A nanobody against ribosomal protein bL21c

Our starting design is a nanobody that lays its CDR3 loop along a strand of its target, with CDR1 and CDR2 resting on the neighbouring surface. That target is the large ribosomal subunit protein bL21c from Cyanidium caldarium. All structures and binding outcomes here are computed predictions, not measurements.

Target sequence: MTNYAIVKASGRQLWFEPGKYYNINYVHANPGDKIIFYKVLLLKNTNSLLIGKPFVEKVEVHATILQHLKDKKITVFKMQAKKGTKKKKGYKTVLTKIKINCIHNHKK

Starting nanobody: AVQLQASGGGFVQPGGSLRLSCAASGFTFDSLGTNWFRQAPGKEREFVSEIREITGLIYYADSVKGRFTISRDNSKNTVYLQMNSLRAEDTATYYCAKNDADIYVVGTYDYWGQGTQVTVSS

Numbering runs sequentially along each chain, not by an antibody scheme. In CDR3, Tyr104 and Val106 pair their backbones with target Ile36 and Lys34, while Ile103 and Val105 settle around target Ile35. The binder's Asp30 and Asp102 form salt bridges with target Lys39. In CDR2, Arg52 bridges to target Glu60 and hydrogen-bonds to target Tyr38. This design is our first baseline, meaning the best so far, on which each variant is built and against which it is judged.

We begin with I54V + A101G, and the predicted effect is positive. In CDR2, the smaller Val54 keeps isoleucine's contacts with target Lys39 and Phe55 and adds Tyr38. In CDR3, Gly101 grazes target Lys39, where alanine had no steady partner. Less bulk may let the loops settle closer, though neither change can be credited separately. Both enter the baseline.

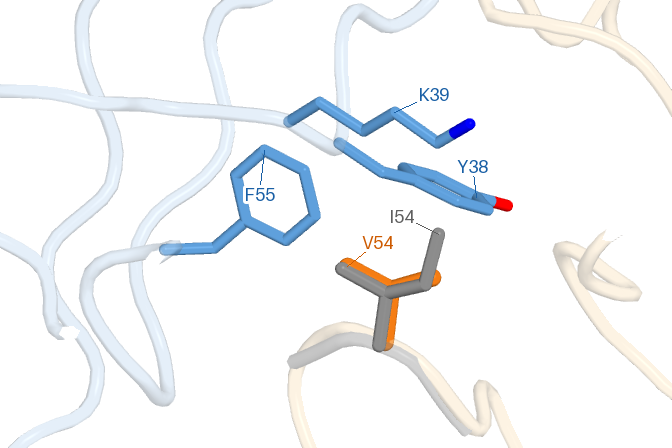
I54V beside target Tyr38, Lys39 and Phe55, with the old side chain gray, the new one orange and target residues blue. Each close-up shows one of several predicted models, with close polar atoms joined by dashes; a bond that most other predictions lack is treated as absent in the text.

R52Y + I103V gives a large predicted loss. The nanobody can no longer be placed reliably, so we must reason from the old contacts. Tyrosine lacks the charge that Arg52 offers target Glu60, and valine has less bulk to fill Ile103's place against target Ala9, Ile35 and Phe37. Either could be responsible.

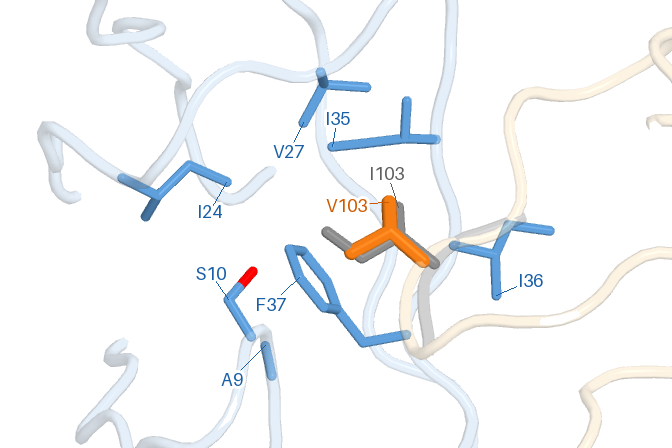
I103V among target residues including Ala9, Ile35 and Phe37.

For T108K, in CDR3, the predicted effect is negative. Threonine had no steady contact, whereas lysine lies against target His28 and hydrogen-bonds to its side chain and backbone. Binder Gly101 also gains a hydrogen bond to target Tyr38. However, Arg52 lets go of that tyrosine and Val54 leaves target Lys39, so the cost in CDR2 may outweigh the additions.

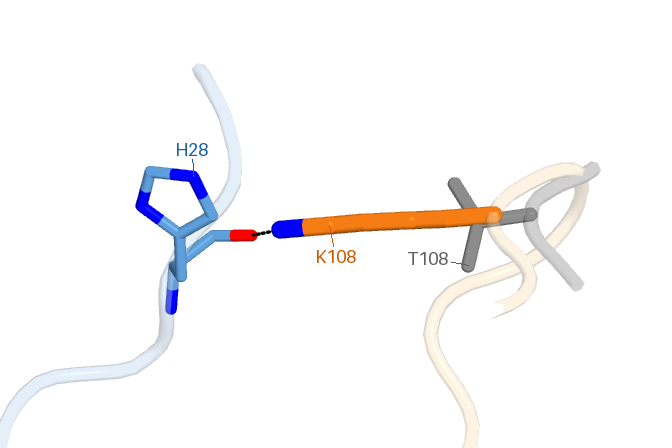
T108K next to target His28.

Next comes G101I + D102G, a large predicted loss. No trustworthy arrangement of the complex emerges. In the baseline, Asp102 touches target Ala9, hydrogen-bonds to the backbone of Ser10 and pairs with Lys39. Glycine removes that side chain, while isoleucine next door adds bulk and restricts the backbone, and either could unsettle CDR3.

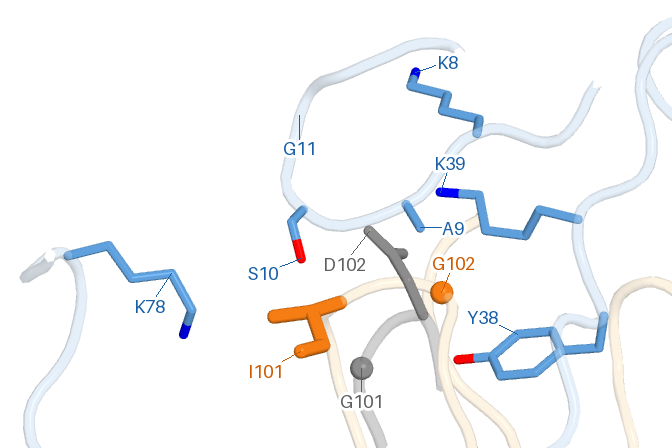
G101I + D102G near target Ala9, Ser10, Tyr38 and Lys39.

V105M alone produces a large predicted loss. Methionine meets target Ala29 and Ile35 just as valine does. Over in CDR2, Thr55 gains a hydrogen bond to target Glu60, but Arg52 loses its bond to target Tyr38 and Val54 slips off target Lys39. These shifts hardly explain so large an effect; perhaps compact, beta-branched valine better suits this strand-like stretch.

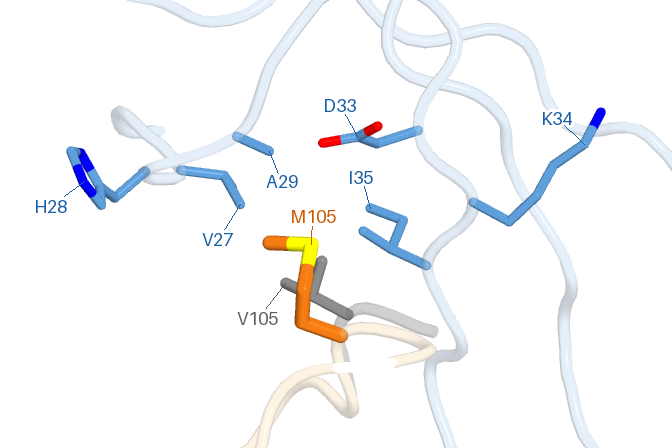
V105M with target Ala29, Ile35 and their neighbours.

With R52L + G101M + I103V, the predicted effect is strongly negative, and the nanobody's position becomes uncertain. Leucine cannot form the salt bridge to target Glu60, methionine adds bulk near target Lys39, and valine shortens a hydrophobic contact. We again see Arg52 and Ile103 replaced together, so their contributions remain entangled.

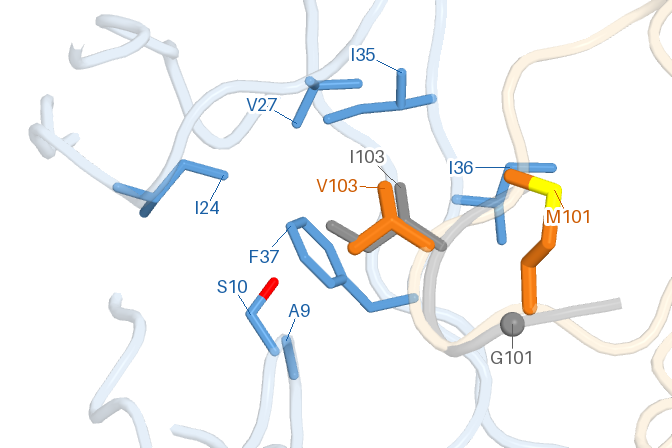
G101M + I103V, shown with target Ala9, Ile35, Phe37 and nearby residues.

Y59I + Y104F comes out as a predicted loss. In CDR2, Tyr59 brushes target Glu60 and His106, and isoleucine gives up that light touch. Phe104 preserves the backbone pairing with target Ile36 and the packing against Ile36 and Tyr38. With so little altered, the contacts do not tell us which change is costly.

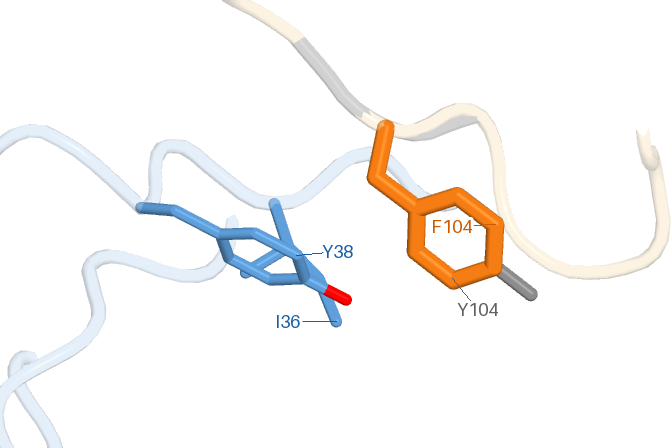
Y104F against target Ile36 and Tyr38.

Now take F29D + L32F + T108K, which yields a predicted gain. In CDR1, position 29 has no steady contact before or after, while Phe32 keeps leucine's packing against target Tyr38 and adds a backbone hydrogen bond to it. Lys108 this time forms a salt bridge with target Asp33.

Around them, binder Gly101 bonds to target Tyr38, and binder Asp30 and Asp102 close against target Lys39, although Arg52 leaves the tyrosine and Val54 the lysine. Since T108K alone was unfavourable, its companions or the combination seem to matter, perhaps through the meeting of two aromatic rings. All three changes join the baseline.

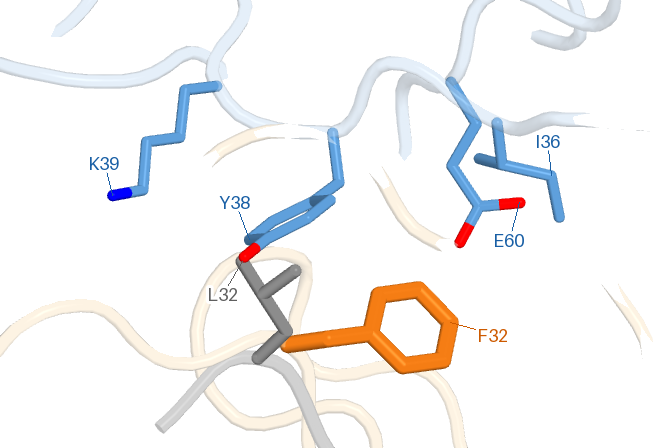
L32F beside target Ile36, Tyr38, Lys39 and Glu60.

The predicted effect of G101A + D110S is negative. Ala101 retains the backbone hydrogen bond to target Tyr38, and position 110, also in CDR3, has no lasting contact either way. Yet binder Asp102 stops packing against target Ala9 and Lys39. The restored methyl group may nudge its neighbour, though removing the charge at 110 could also affect the loop.

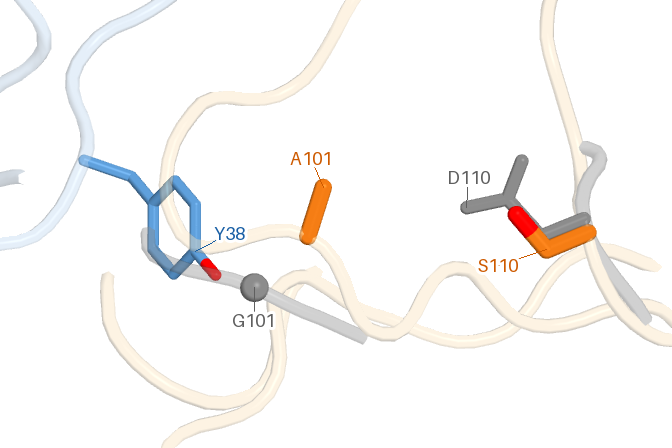
G101A + D110S, shown with target Tyr38.

S31G + Y59W + V105W brings a large predicted loss. Binder positions 31 and 59 still only skim target Tyr38 and His106, respectively. Trp105 extends valine's contacts to target Val27 and His28, bonding to the latter's backbone. Binder Asp29 gains a salt bridge to target Lys39, but Asp30 loses its packing there, and Lys108 parts from target Asp33. Accommodating the big ring may displace the rest of the interface.

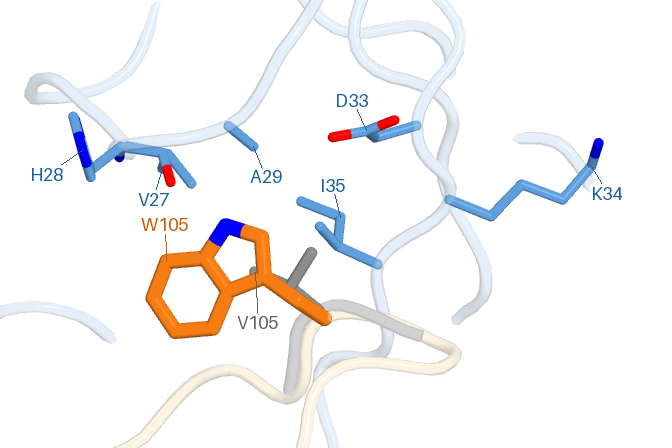
V105W among target Val27, His28, Ala29 and Ile35.

From D30M + Y104L we get a predicted loss. Asp30 rests against target Lys39 and makes a backbone hydrogen bond with it, whereas methionine does neither. Leu104 keeps tyrosine's partners, though with a smaller surface. Binder Phe32 also loses its bond to target Tyr38, and Lys108 trades target Asp33 for the backbone of His28. A loosened CDR1 is one plausible cause.

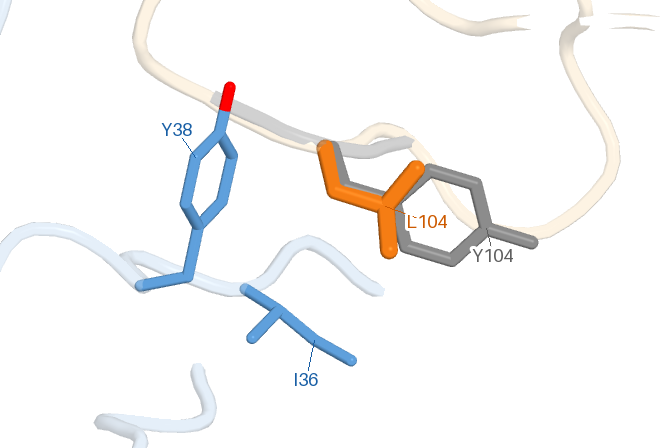
Y104L beside target Ile36 and Tyr38.

Turning to N99P, we find a predicted gain. Neither asparagine nor proline makes steady contact from this spot early in CDR3. Binder Lys108 exchanges its salt bridge with target Asp33 for a hydrogen bond to the backbone of His28, but we just saw that exchange accompany a loss. Proline restricts the backbone, so it may help hold the loop in a suitable shape. Pro99 goes into the baseline.

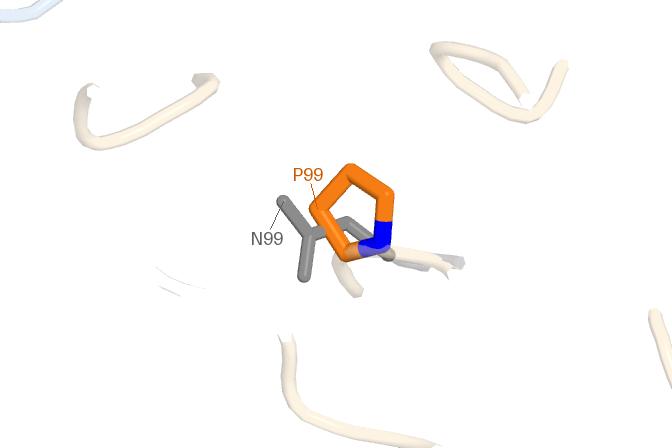
N99P, with no target residue near enough to draw.

L57Y, in CDR2, is predicted to be roughly neutral. Tyrosine keeps leucine's contacts with target Lys58, Glu60 and His106, adds hydrogen bonds to the backbones of Lys58 and His106, and reaches and bonds to target His104. These bonds may merely replace ones made with water. The baseline keeps Leu57.

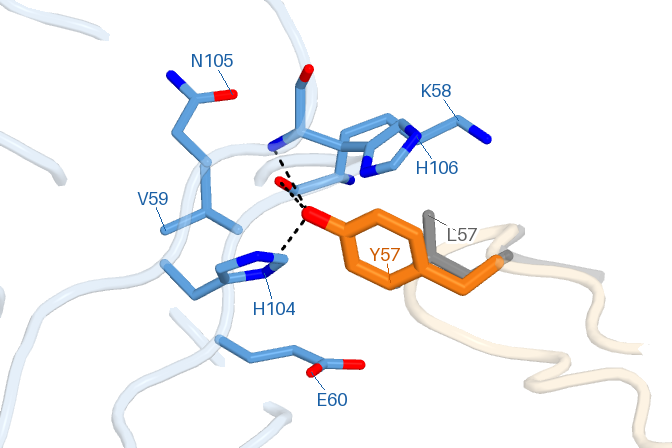
L57Y with target Lys58, Glu60, His104 and His106.

R52W + G56L has a strongly negative predicted effect. Trp52 leans on target Tyr38 and abandons arginine's salt bridge with Glu60. Leu56 meets target Glu57, where glycine only grazed Lys58. Binder Phe32 picks up contact with target Lys39, but both it and Gly101 lose their bonds to target Tyr38, and Thr55 comes off target Glu60. The added bulk seems a poor substitute for these polar interactions.

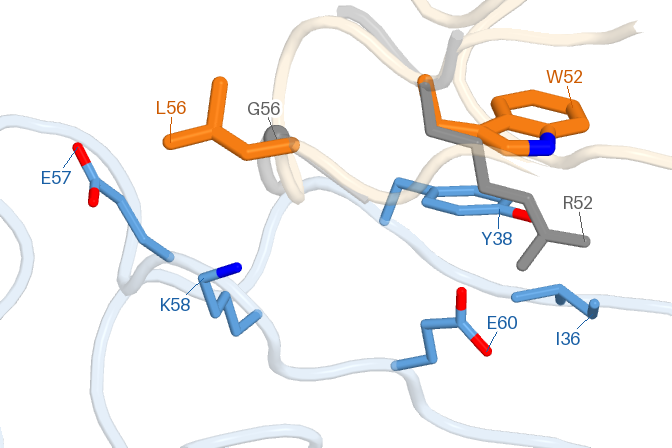
R52W + G56L near target Tyr38, Glu57, Lys58 and Glu60.

G101S + D102E leads to a predicted loss. Ser101 maintains the backbone bond to target Tyr38. Glu102 keeps the negative charge, yet loses the salt bridge with target Lys39, the bond to Ser10 and the packing against Ala9, making only faint contact with Ser10 and Tyr38. The site appears to fit aspartate's shorter reach, though serine may contribute.

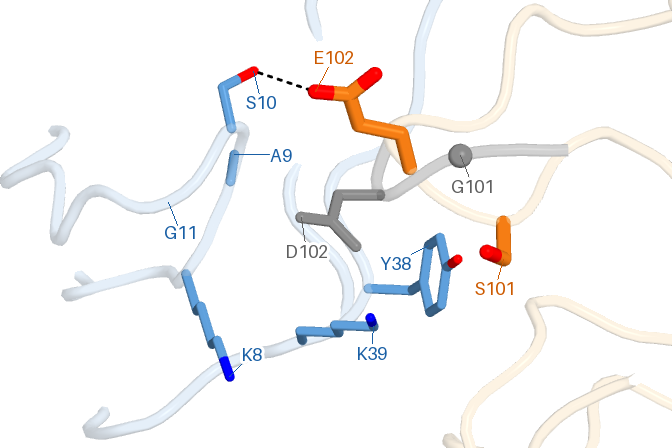
G101S + D102E beside target Ala9, Ser10, Tyr38 and Lys39.

For T55N + Y104F + V106W, the predicted effect is negative. All three positions keep their backbone pairing, and Phe104 and Trp106 meet the same target residues as before. In CDR2, Asn55 gives up threonine's packing against target Tyr38 and Glu60 for contact with Glu57 and a hydrogen bond to Glu60. That trade may be unfavourable, but we cannot separate it from the CDR3 changes.

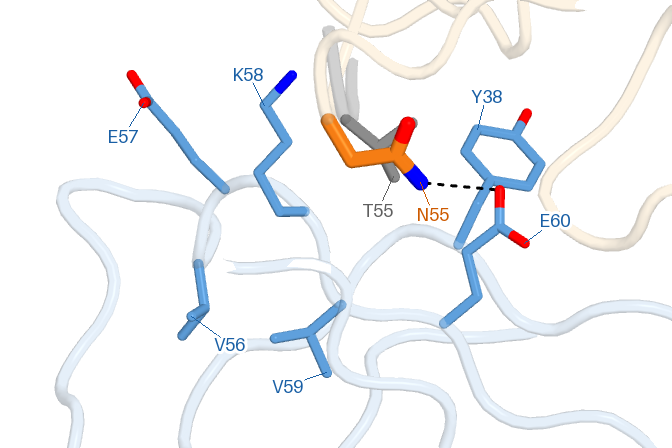
T55N among target Tyr38, Glu57, Lys58 and Glu60.

The best design overall therefore carries F29D + L32F + I54V + N99P + A101G + T108K. It shows a large predicted gain over the start, and its interface is modelled with confidence.

Final nanobody: AVQLQASGGGFVQPGGSLRLSCAASGFTDDSFGTNWFRQAPGKEREFVSEIREVTGLIYYADSVKGRFTISRDNSKNTVYLQMNSLRAEDTATYYCAKPDGDIYVVGKYDYWGQGTQVTVSS

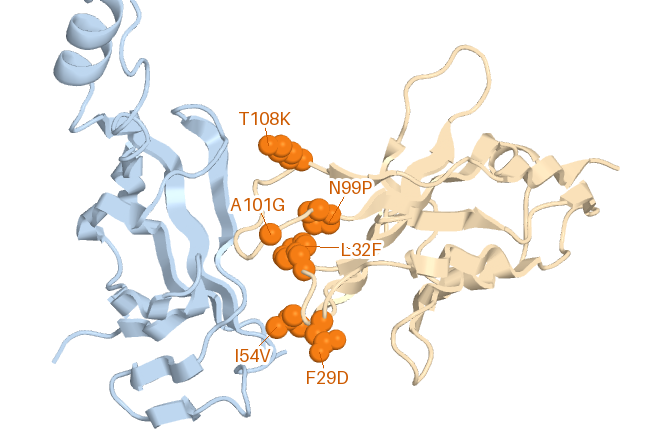
The whole final complex, with the target pale blue, the binder pale orange and side chains that differ from the start as orange spheres.

So what does this target want from a binder? The predictions favour a CDR3 that pairs its backbone with target Lys34 and Ile36 and covers the surrounding hydrophobic surface with Ile103, Tyr104, a compact Val105 and Val106. Leading into that stretch, they favour proline at 99, glycine at 101 and a short acid, Asp102, that reaches both target Ser10 and Lys39.

In the other loops, the favoured design places Asp30 by target Lys39, aromatic Phe32 and small, branched Val54 and Thr55 around target Tyr38, and positively charged Arg52 opposite target Glu60. Many of these preferences come from combined changes, so they are best read as a set.

The predictions argue against long or bulky side chains at binder positions 101 and 105, and against combinations that remove the charge at 52 or alter the acid at 102. They also warn against collecting contacts for their own sake: a new hydrogen bond has to be judged together with what it does to the rest of the interface.